Researcher: The target is a resolvase/invertase-type recombinase catalytic domain-containing protein from Kitasatospora phosalacinea, possibly just one domain of it: MTDDFQPATGKTPPPAARAAVAYLDADLDVTSADLALRWCRLRASAEGWTLTRVITDPDPVHTADAEREGWREVVRLAASGALAGVITVNRSTLARCATDWDRVVAELAAHGTRLTTVRAHDLPVPAPGSL

The starting design is a 67-residue minibinder: PPLSDEQRDLLRRIIDDADELAEESDDNREAIEEFLAILRAMRGFPSDEFAAAIRLVYRAIVDLLSD

The two are predicted to dock like this:
Amino acid sequence: MTDDFQPATGKTPPPAARAAVAYLDADLDVTSADLALRWCRLRASAEGWTLTRVITDPDPVHTADAEREGWREVVRLAASGALAGVITVNRSTLARCATDWDRVVAELAAHGTRLTTVRAHDLPVPAPGSL
Amino acid sequence: PPLSDEQRDLLRRIIDDADELAEESDDNREAIEEFLAILRAMRGFPSDEFAAAIRLVYRAIVDLLSD
């Protein structure tokens, strides 16, 4: 029987929450960016993810891949095994058409990272009574 | 609360442009329906937040229409 030193810990840290990033258009005004981030947090909660970073590019759907520095960082994080998910407001942030969207989804899926968008059913129901 | 004139005009543009996109592709129809559902879910929020939601949706629709 080996009784090695056992540190006194009151609580084992929970398993690392599955990390996700939000990917947003840097050109959003402050109010729109705050709203988009709140929506992304709701989507992350629905997936069981912790939103650990917000990464942005200016107008990414109209920016060449080599100039999307934020998106390259997202891919690097996914490739390192650090990300369960990436959330953006909608497909139009990253893709001009469904084929391009599917290619981006597949690129992240190859690293075990799921790409998703904000869903209306994640949003809280307002409680003002009848409108 | 009632929509401002600016909010109402922008929602009309959203509806008109969304109809154009939906006629071009079934894939665009699904994305458009999700945006409209988001706007409906944001009704009753403070006026500035609802206006921000309208701007976000409209920007996204314009991006889908442009090359």

How does it sit?

Modeller: Its second and third helices face the target. Binder Ile38, Met42, Ala53 and Leu56 pack around target Trp39, with salt bridges nearby. All structures and binding outcomes here are computed predictions, not laboratory measurements.

Researcher: Binder Glu34, in helix 2, packs on target Arg119 and hydrogen-bonds to the Ala120 backbone. Binder Glu49, in helix 3, pairs with target Arg38. Does E34D with E49T make a better binder?

Modeller: No, a far poorer one is predicted, with no reliable pose. Shortening one acid and removing the other may weaken both attachments.

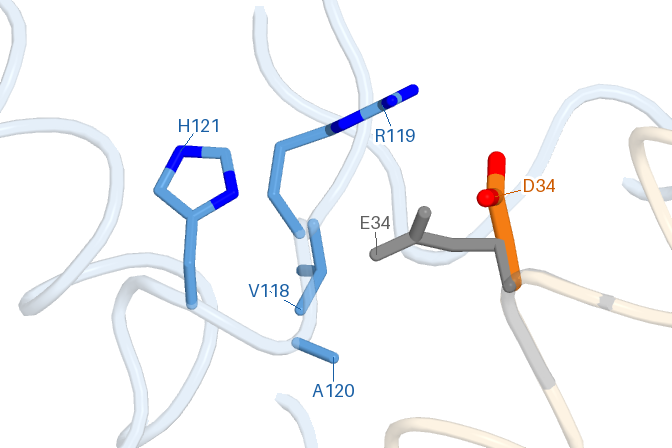
E34D overlaid on the earlier pose near target Arg119 and Ala120, with the old side chain gray, the new orange and target residues blue. These views use one predicted model apiece and draw its polar contacts as dashes; the description keeps to bonds found in a majority of the models.

Researcher: True or false: E34D alone, at that same Arg119 and Ala120 contact, strengthens binding.

Modeller: False; predicted binding weakens, and the placement is uncertain. Aspartate keeps the charge, so reach probably matters.

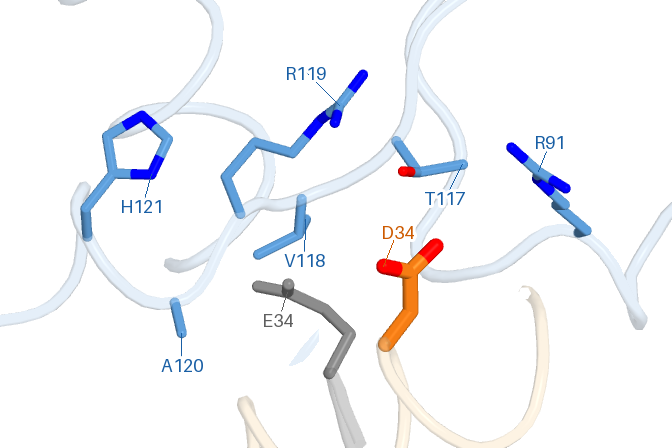
E34D with target Arg91, Arg119 and Ala120.

Researcher: Binder Asp27, in helix 2, touches target Arg91 and Ala98, while binder Ala60, in helix 3, grazes target Asn90 and Ser92. Is D27E with A60Q a gain, a loss or neutral?

Modeller: A predicted loss, without a dependable pose. Either longer side chain might crowd the target.

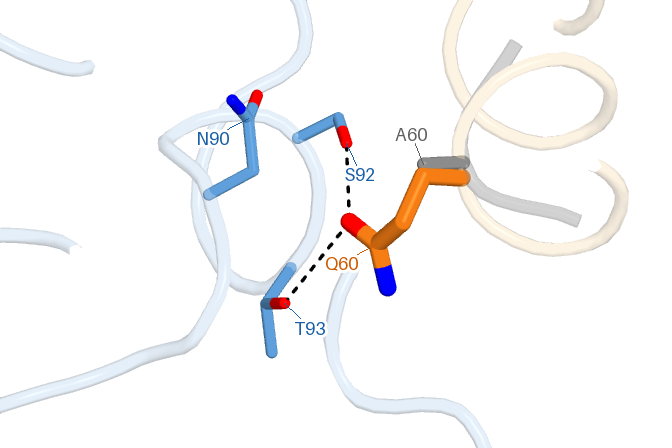
A60Q with target Asn90, Ser92 and Thr93.

Researcher: Binder Ala31, in helix 2, brushes target Arg91, and binder Ala52, in helix 3, rests on target Thr31. Does A31R with A52I undermine the design?

Modeller: Yes, modelled binding falls. Binder Ile52 adds target Ser32 and Leu35, and binder Arg31 hydrogen-bonds to target Ser92 and Ala95. But it also brings positive charge beside target Arg91, which may offset those additions.

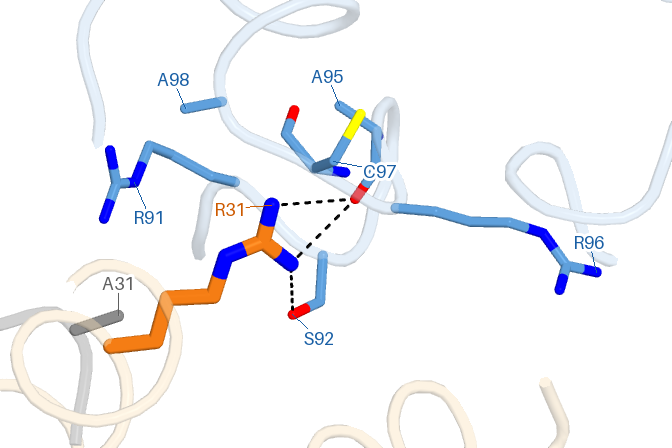
A31R with target Arg91, Ser92 and Ala95.

Researcher: Binder Arg59, in helix 3, forms a salt bridge with target Asp25. Does R59I strengthen binding?

Modeller: No, binding is expected to weaken, and the pose is unsettled. Isoleucine probably leaves this acidic patch without a partner.

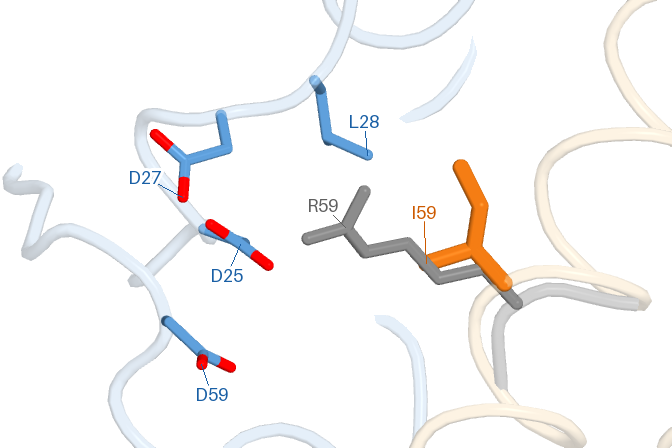
R59I with target Asp25, Asp27 and Asp59.

Researcher: Binder Ala52 touches target Thr31, and binder Leu56 nestles among target Leu28, Ser32, Leu35, Ala36 and Trp39. Is the A52E and L56M variant a better binder?

Modeller: No, it is predicted to be much poorer, with no trustworthy placement. A charge beside this greasy patch could be costly, as could losing leucine's shape.

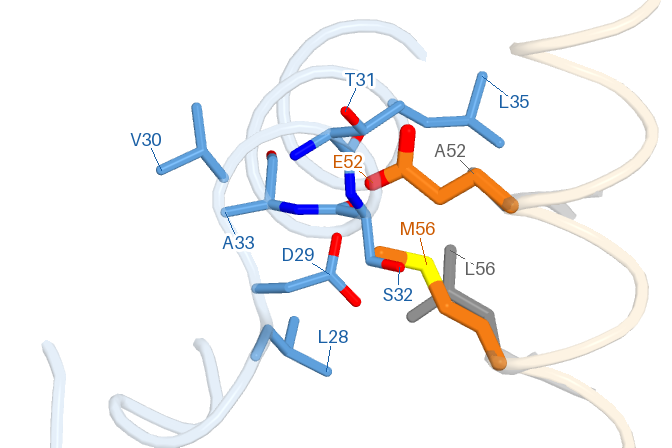
L56M and A52E overlaid on the earlier pose near target Leu28, Thr31, Ser32 and Leu35.

Researcher: Binder Ile14, in helix 1, and Asn28, in helix 2, make no lasting target contact. True or false: I14V with N28K strengthens binding.

Modeller: True, predicted binding improves greatly, making this the best design so far. Binder Val14 stays off the target and Lys28 only grazes target Arg96. Binder Ala31 gains a backbone hydrogen bond to target Asn90, and binder Phe35 reaches target Val89. The helices may settle differently, but neither edit can be credited alone.

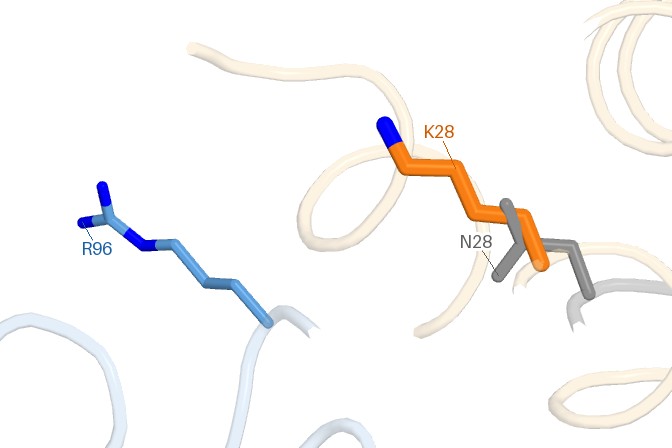
N28K with target Arg96.

Researcher: On that design, binder Glu34 still holds target Arg119 and Ala120, and binder Ala60 skims target Asn90 and Ser92. How would you label E34D with A60Q?

Modeller: A large predicted loss. The binder shifts, its Asp34 pairs with target Arg91 instead, and its Gln60 hardly touches anything. The newly gained Asn90 and Val89 contacts vanish, suggesting helix 2 has slipped.

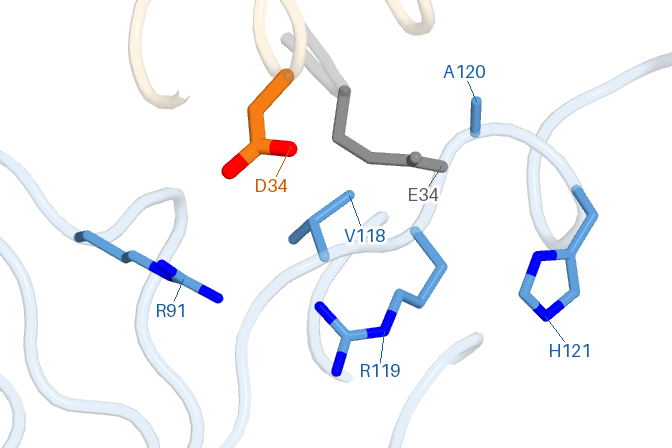
E34D with target Arg91, Arg119 and Ala120.

Researcher: Binder Glu30, in helix 2, lightly touches target Arg91. Does E30Q undermine the best design so far?

Modeller: Yes, severely, in the prediction. Binder Gln30 has no stable contact, and binder Ala31 loses its bond to target Asn90. Even loose attraction to the arginine may help position the helix.

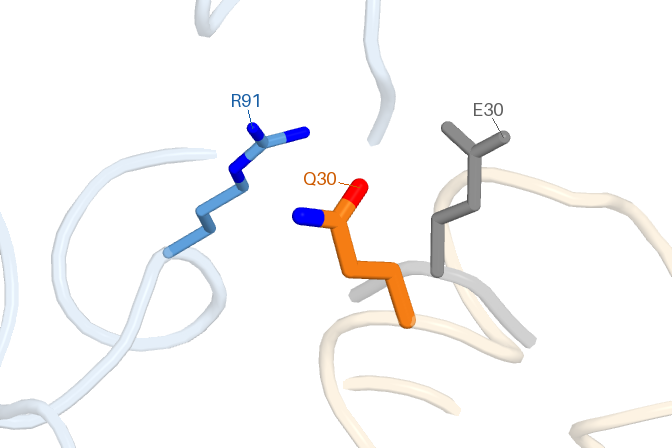
E30Q with target Arg91.

Researcher: Binder Ala31 has that backbone bond to target Asn90. Does A31I strengthen binding?

Modeller: No, computed binding gets much weaker. The bond goes, and the isoleucine only brushes target Arg91. Its bulk probably prevents a close approach.

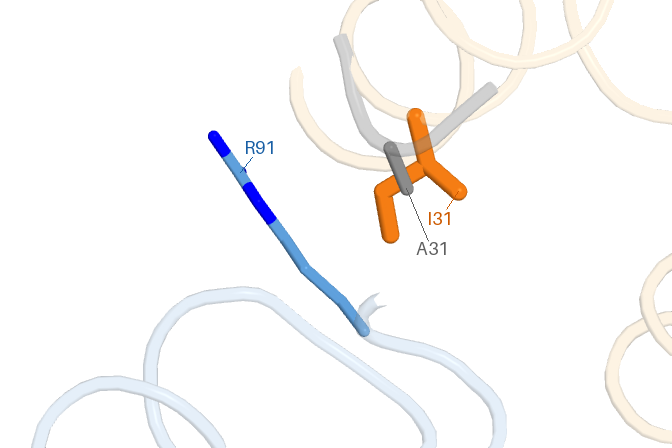
A31I with target Arg91.

Researcher: Binder Glu34 meets target Arg119 and Ala120, and binder Phe45, in a loop, lies on target Pro126. Does E34Y with F45M give a better binder?

Modeller: No, a far poorer one is expected, with its pose in doubt. Losing the acid beside arginine or the ring against proline could each contribute.

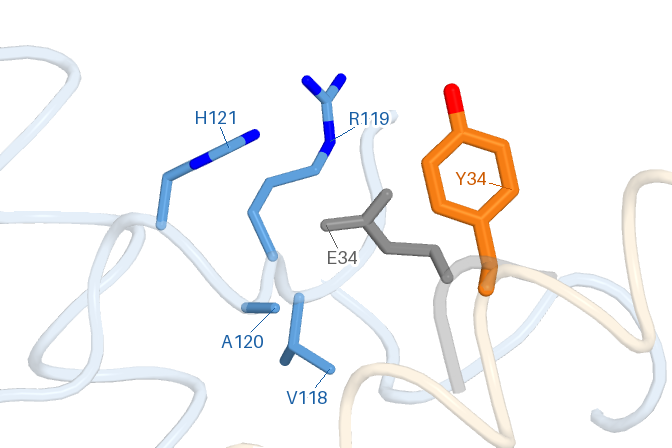
E34Y overlaid on the earlier pose near target Arg119 and Ala120.

Researcher: Binder Phe35, in helix 2, packs against target Trp39, Val89 and Asn90. True or false: F35D strengthens binding.

Modeller: True, modelled binding improves, and this becomes the best design so far. Binder Asp35 hydrogen-bonds to target Asn90, while binder Ala31 gives up its own bond there. A short polar partner seems to suit the asparagine better than a ring.

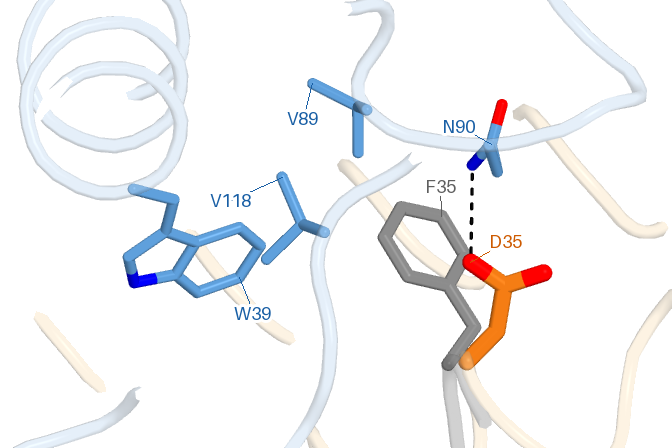
F35D with target Trp39, Val89 and Asn90.

Researcher: With binder Glu34 still on target Arg119 and Ala120, and binder Ala60 just reaching target Asn90 and Ser92, is E34D with A60M a gain, a loss or neutral?

Modeller: A large computed loss. Binder Asp34 pairs with target Arg119 and binder Met60 packs on target Asn90, but the pose moves. Binder Asp27 lets go of target Arg91 and Ala98, which may outweigh the new contacts.

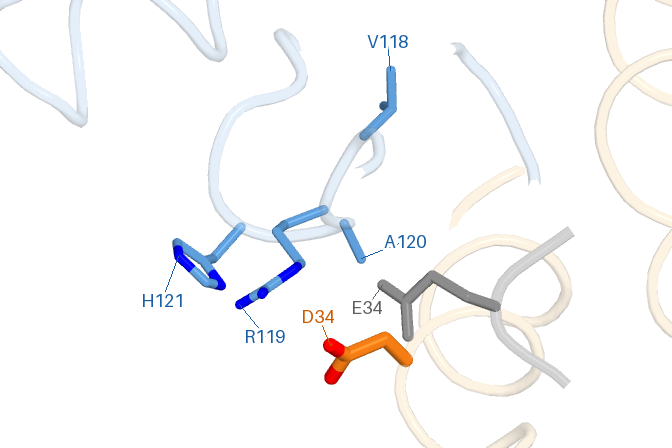
E34D with target Arg119 and Ala120.

Researcher: Binder Ala60 sits lightly by target Asn90 and Ser92, and binder Ser66, in the tail, hydrogen-bonds to target His62. Does A60Q with S66A undermine the design?

Modeller: Yes, predicted binding drops sharply. Binder Gln60 packs on target Ser92, but binder Ala66 loses contact and Asp27 loses its target Arg91 bridge. Added bulk or the missing hydroxyl could be responsible.

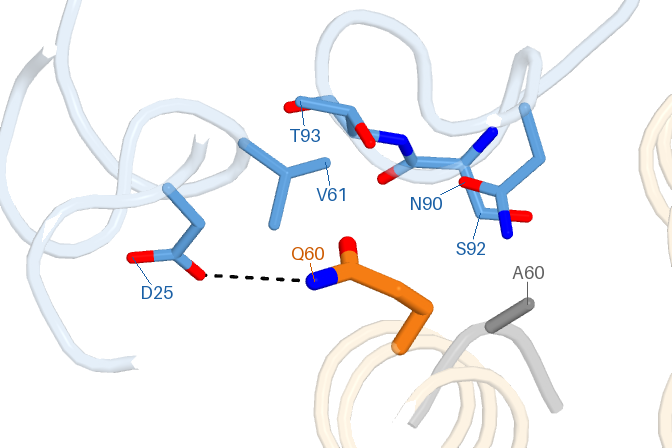
A60Q with target Asn90, Ser92 and Thr93.

Researcher: Binder Glu20, in helix 1, has no regular target contact. Does E20R strengthen binding?

Modeller: No, predicted binding stays about the same, so the edit is not kept. The arginine also stays clear, presumably making its charge unimportant.

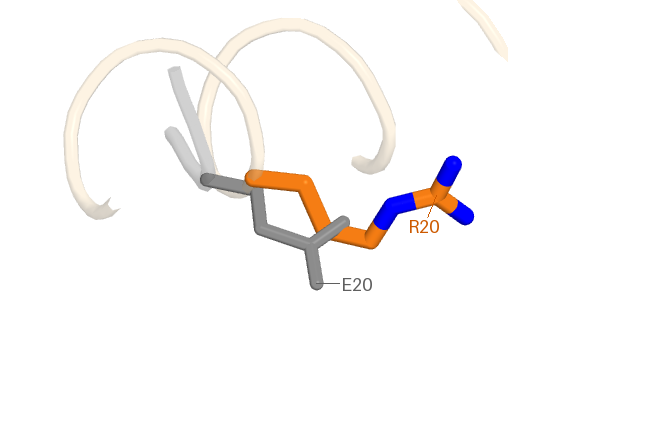
E20R, with no target residue close enough to draw.

Researcher: Binder Ala31 now just grazes target Arg91, and binder Ser66 bonds to target His62. Is A31I with S66A a better binder?

Modeller: No, it is predicted to be poorer. Binder Ile31 packs on target Arg91, Ser92 and Cys97, and binder Ala66 makes a backbone bond to target Arg96. However, binder Asp27 loses its bridge to target Arg91, perhaps through crowding.

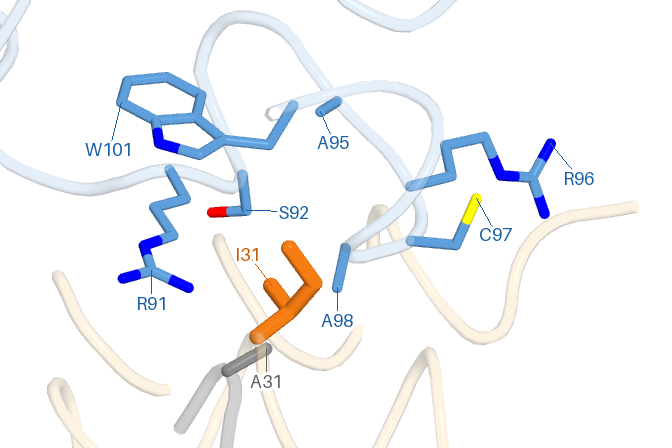
A31I with target Arg91, Ser92 and Cys97.

Researcher: Binder Leu10, in helix 1, is off the interface, while binder Ile38, in helix 2, packs on target Trp39, Val118, Arg119 and Ala120. True or false: L10E with I38T strengthens binding.

Modeller: False; expected binding is far weaker. Binder Thr38 keeps only target Trp39, and the binder's Asp27 bridge and Asp35 hydrogen bond disappear. Binder Glu10 stays off the target but might disturb the fold; the edits cannot be separated here.

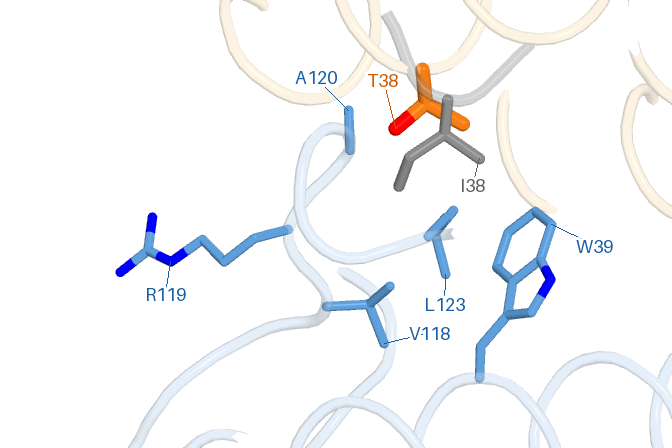
I38T with target Trp39, Val118, Arg119 and Ala120.

Researcher: In helix 3, binder Arg55 pairs with target Asp29, and binder Asp63 touches target Val61 and His62, near the like-charged Asp59. How would you label R55N with D63F?

Modeller: A large modelled loss. Binder Asn55 trades the salt bridge for a hydrogen bond to target Ser32, and binder Phe63 lies on target Ser92 and Arg96. The binder's Asp27 bridge and Asp35 bond also break, so the lost charge or the bulky ring may unseat it.

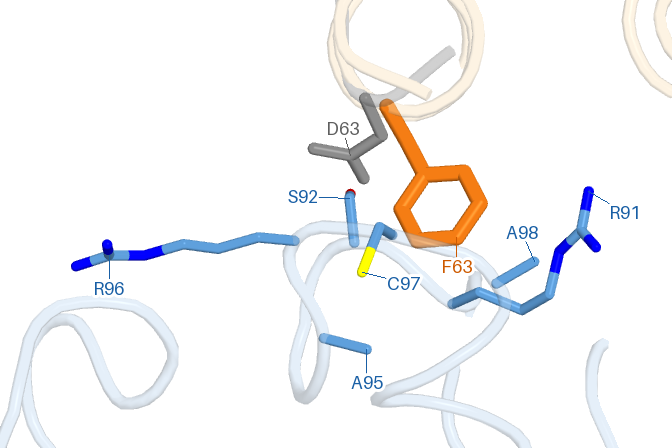
D63F with target Ser92 and Arg96, the old binder overlaid on the new pose.

Researcher: Binder Ile38 covers target Trp39 and Val118 through Ala120, and binder Asp63 remains near target Asp59. Does I38T with D63N undermine the best design so far?

Modeller: No, it builds on it, with stronger predicted binding, and both edits are kept. Binder Thr38 touches target Trp39 and Ala120. Binder Asn63 hydrogen-bonds to the target Ser92 backbone and, through its own backbone, to target Arg96. Relief of charge repulsion is plausible, though neither edit appears alone.

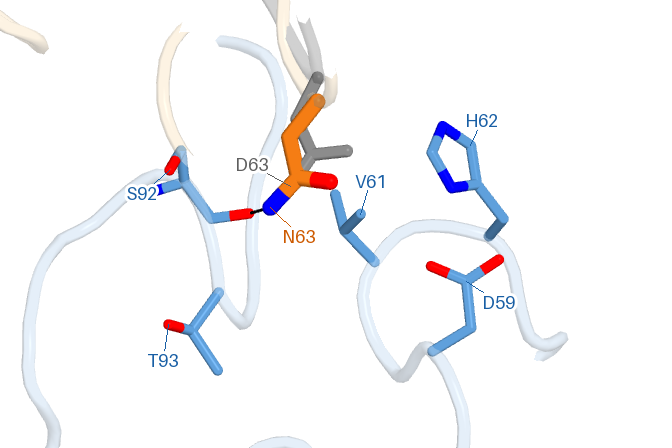
D63N with target Asp59, Val61 and Ser92.

Researcher: Which design is best overall?

Modeller: That one, carrying I14V, N28K, F35D, I38T and D63N. It is predicted to bind far better than the start, with a confidently modelled interface: PPLSDEQRDLLRRVIDDADELAEESDDKREAIEEDLATLRAMRGFPSDEFAAAIRLVYRAIVNLLSD

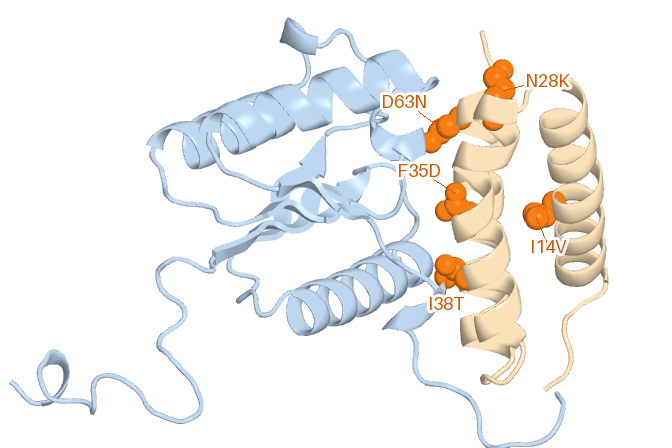
The final complex, with the target pale blue, the binder pale orange and changed side chains as orange spheres.

Researcher: What does this target want from a binder?

Modeller: The predictions favor nonpolar packing around target Leu35 and Trp39, supplied by binder Met42, Ala53 and Leu56, with binder Phe45 on the target's prolines. Around that, they favor matched charges: binder Asp27 and Glu30 near target Arg91, Glu49 at target Arg38, and Arg55 and Arg59 facing the target's aspartates.

On the binder, they also favor glutamate's reach at 34, a short hydrogen-bonding residue at 35 and, less certainly, a neutral amide at 63. They disfavor shortening Glu34, neutralizing Glu30, making Arg59 nonpolar and enlarging Ala31. Bulk at 60 looks unfavorable too, though it only appears alongside other edits.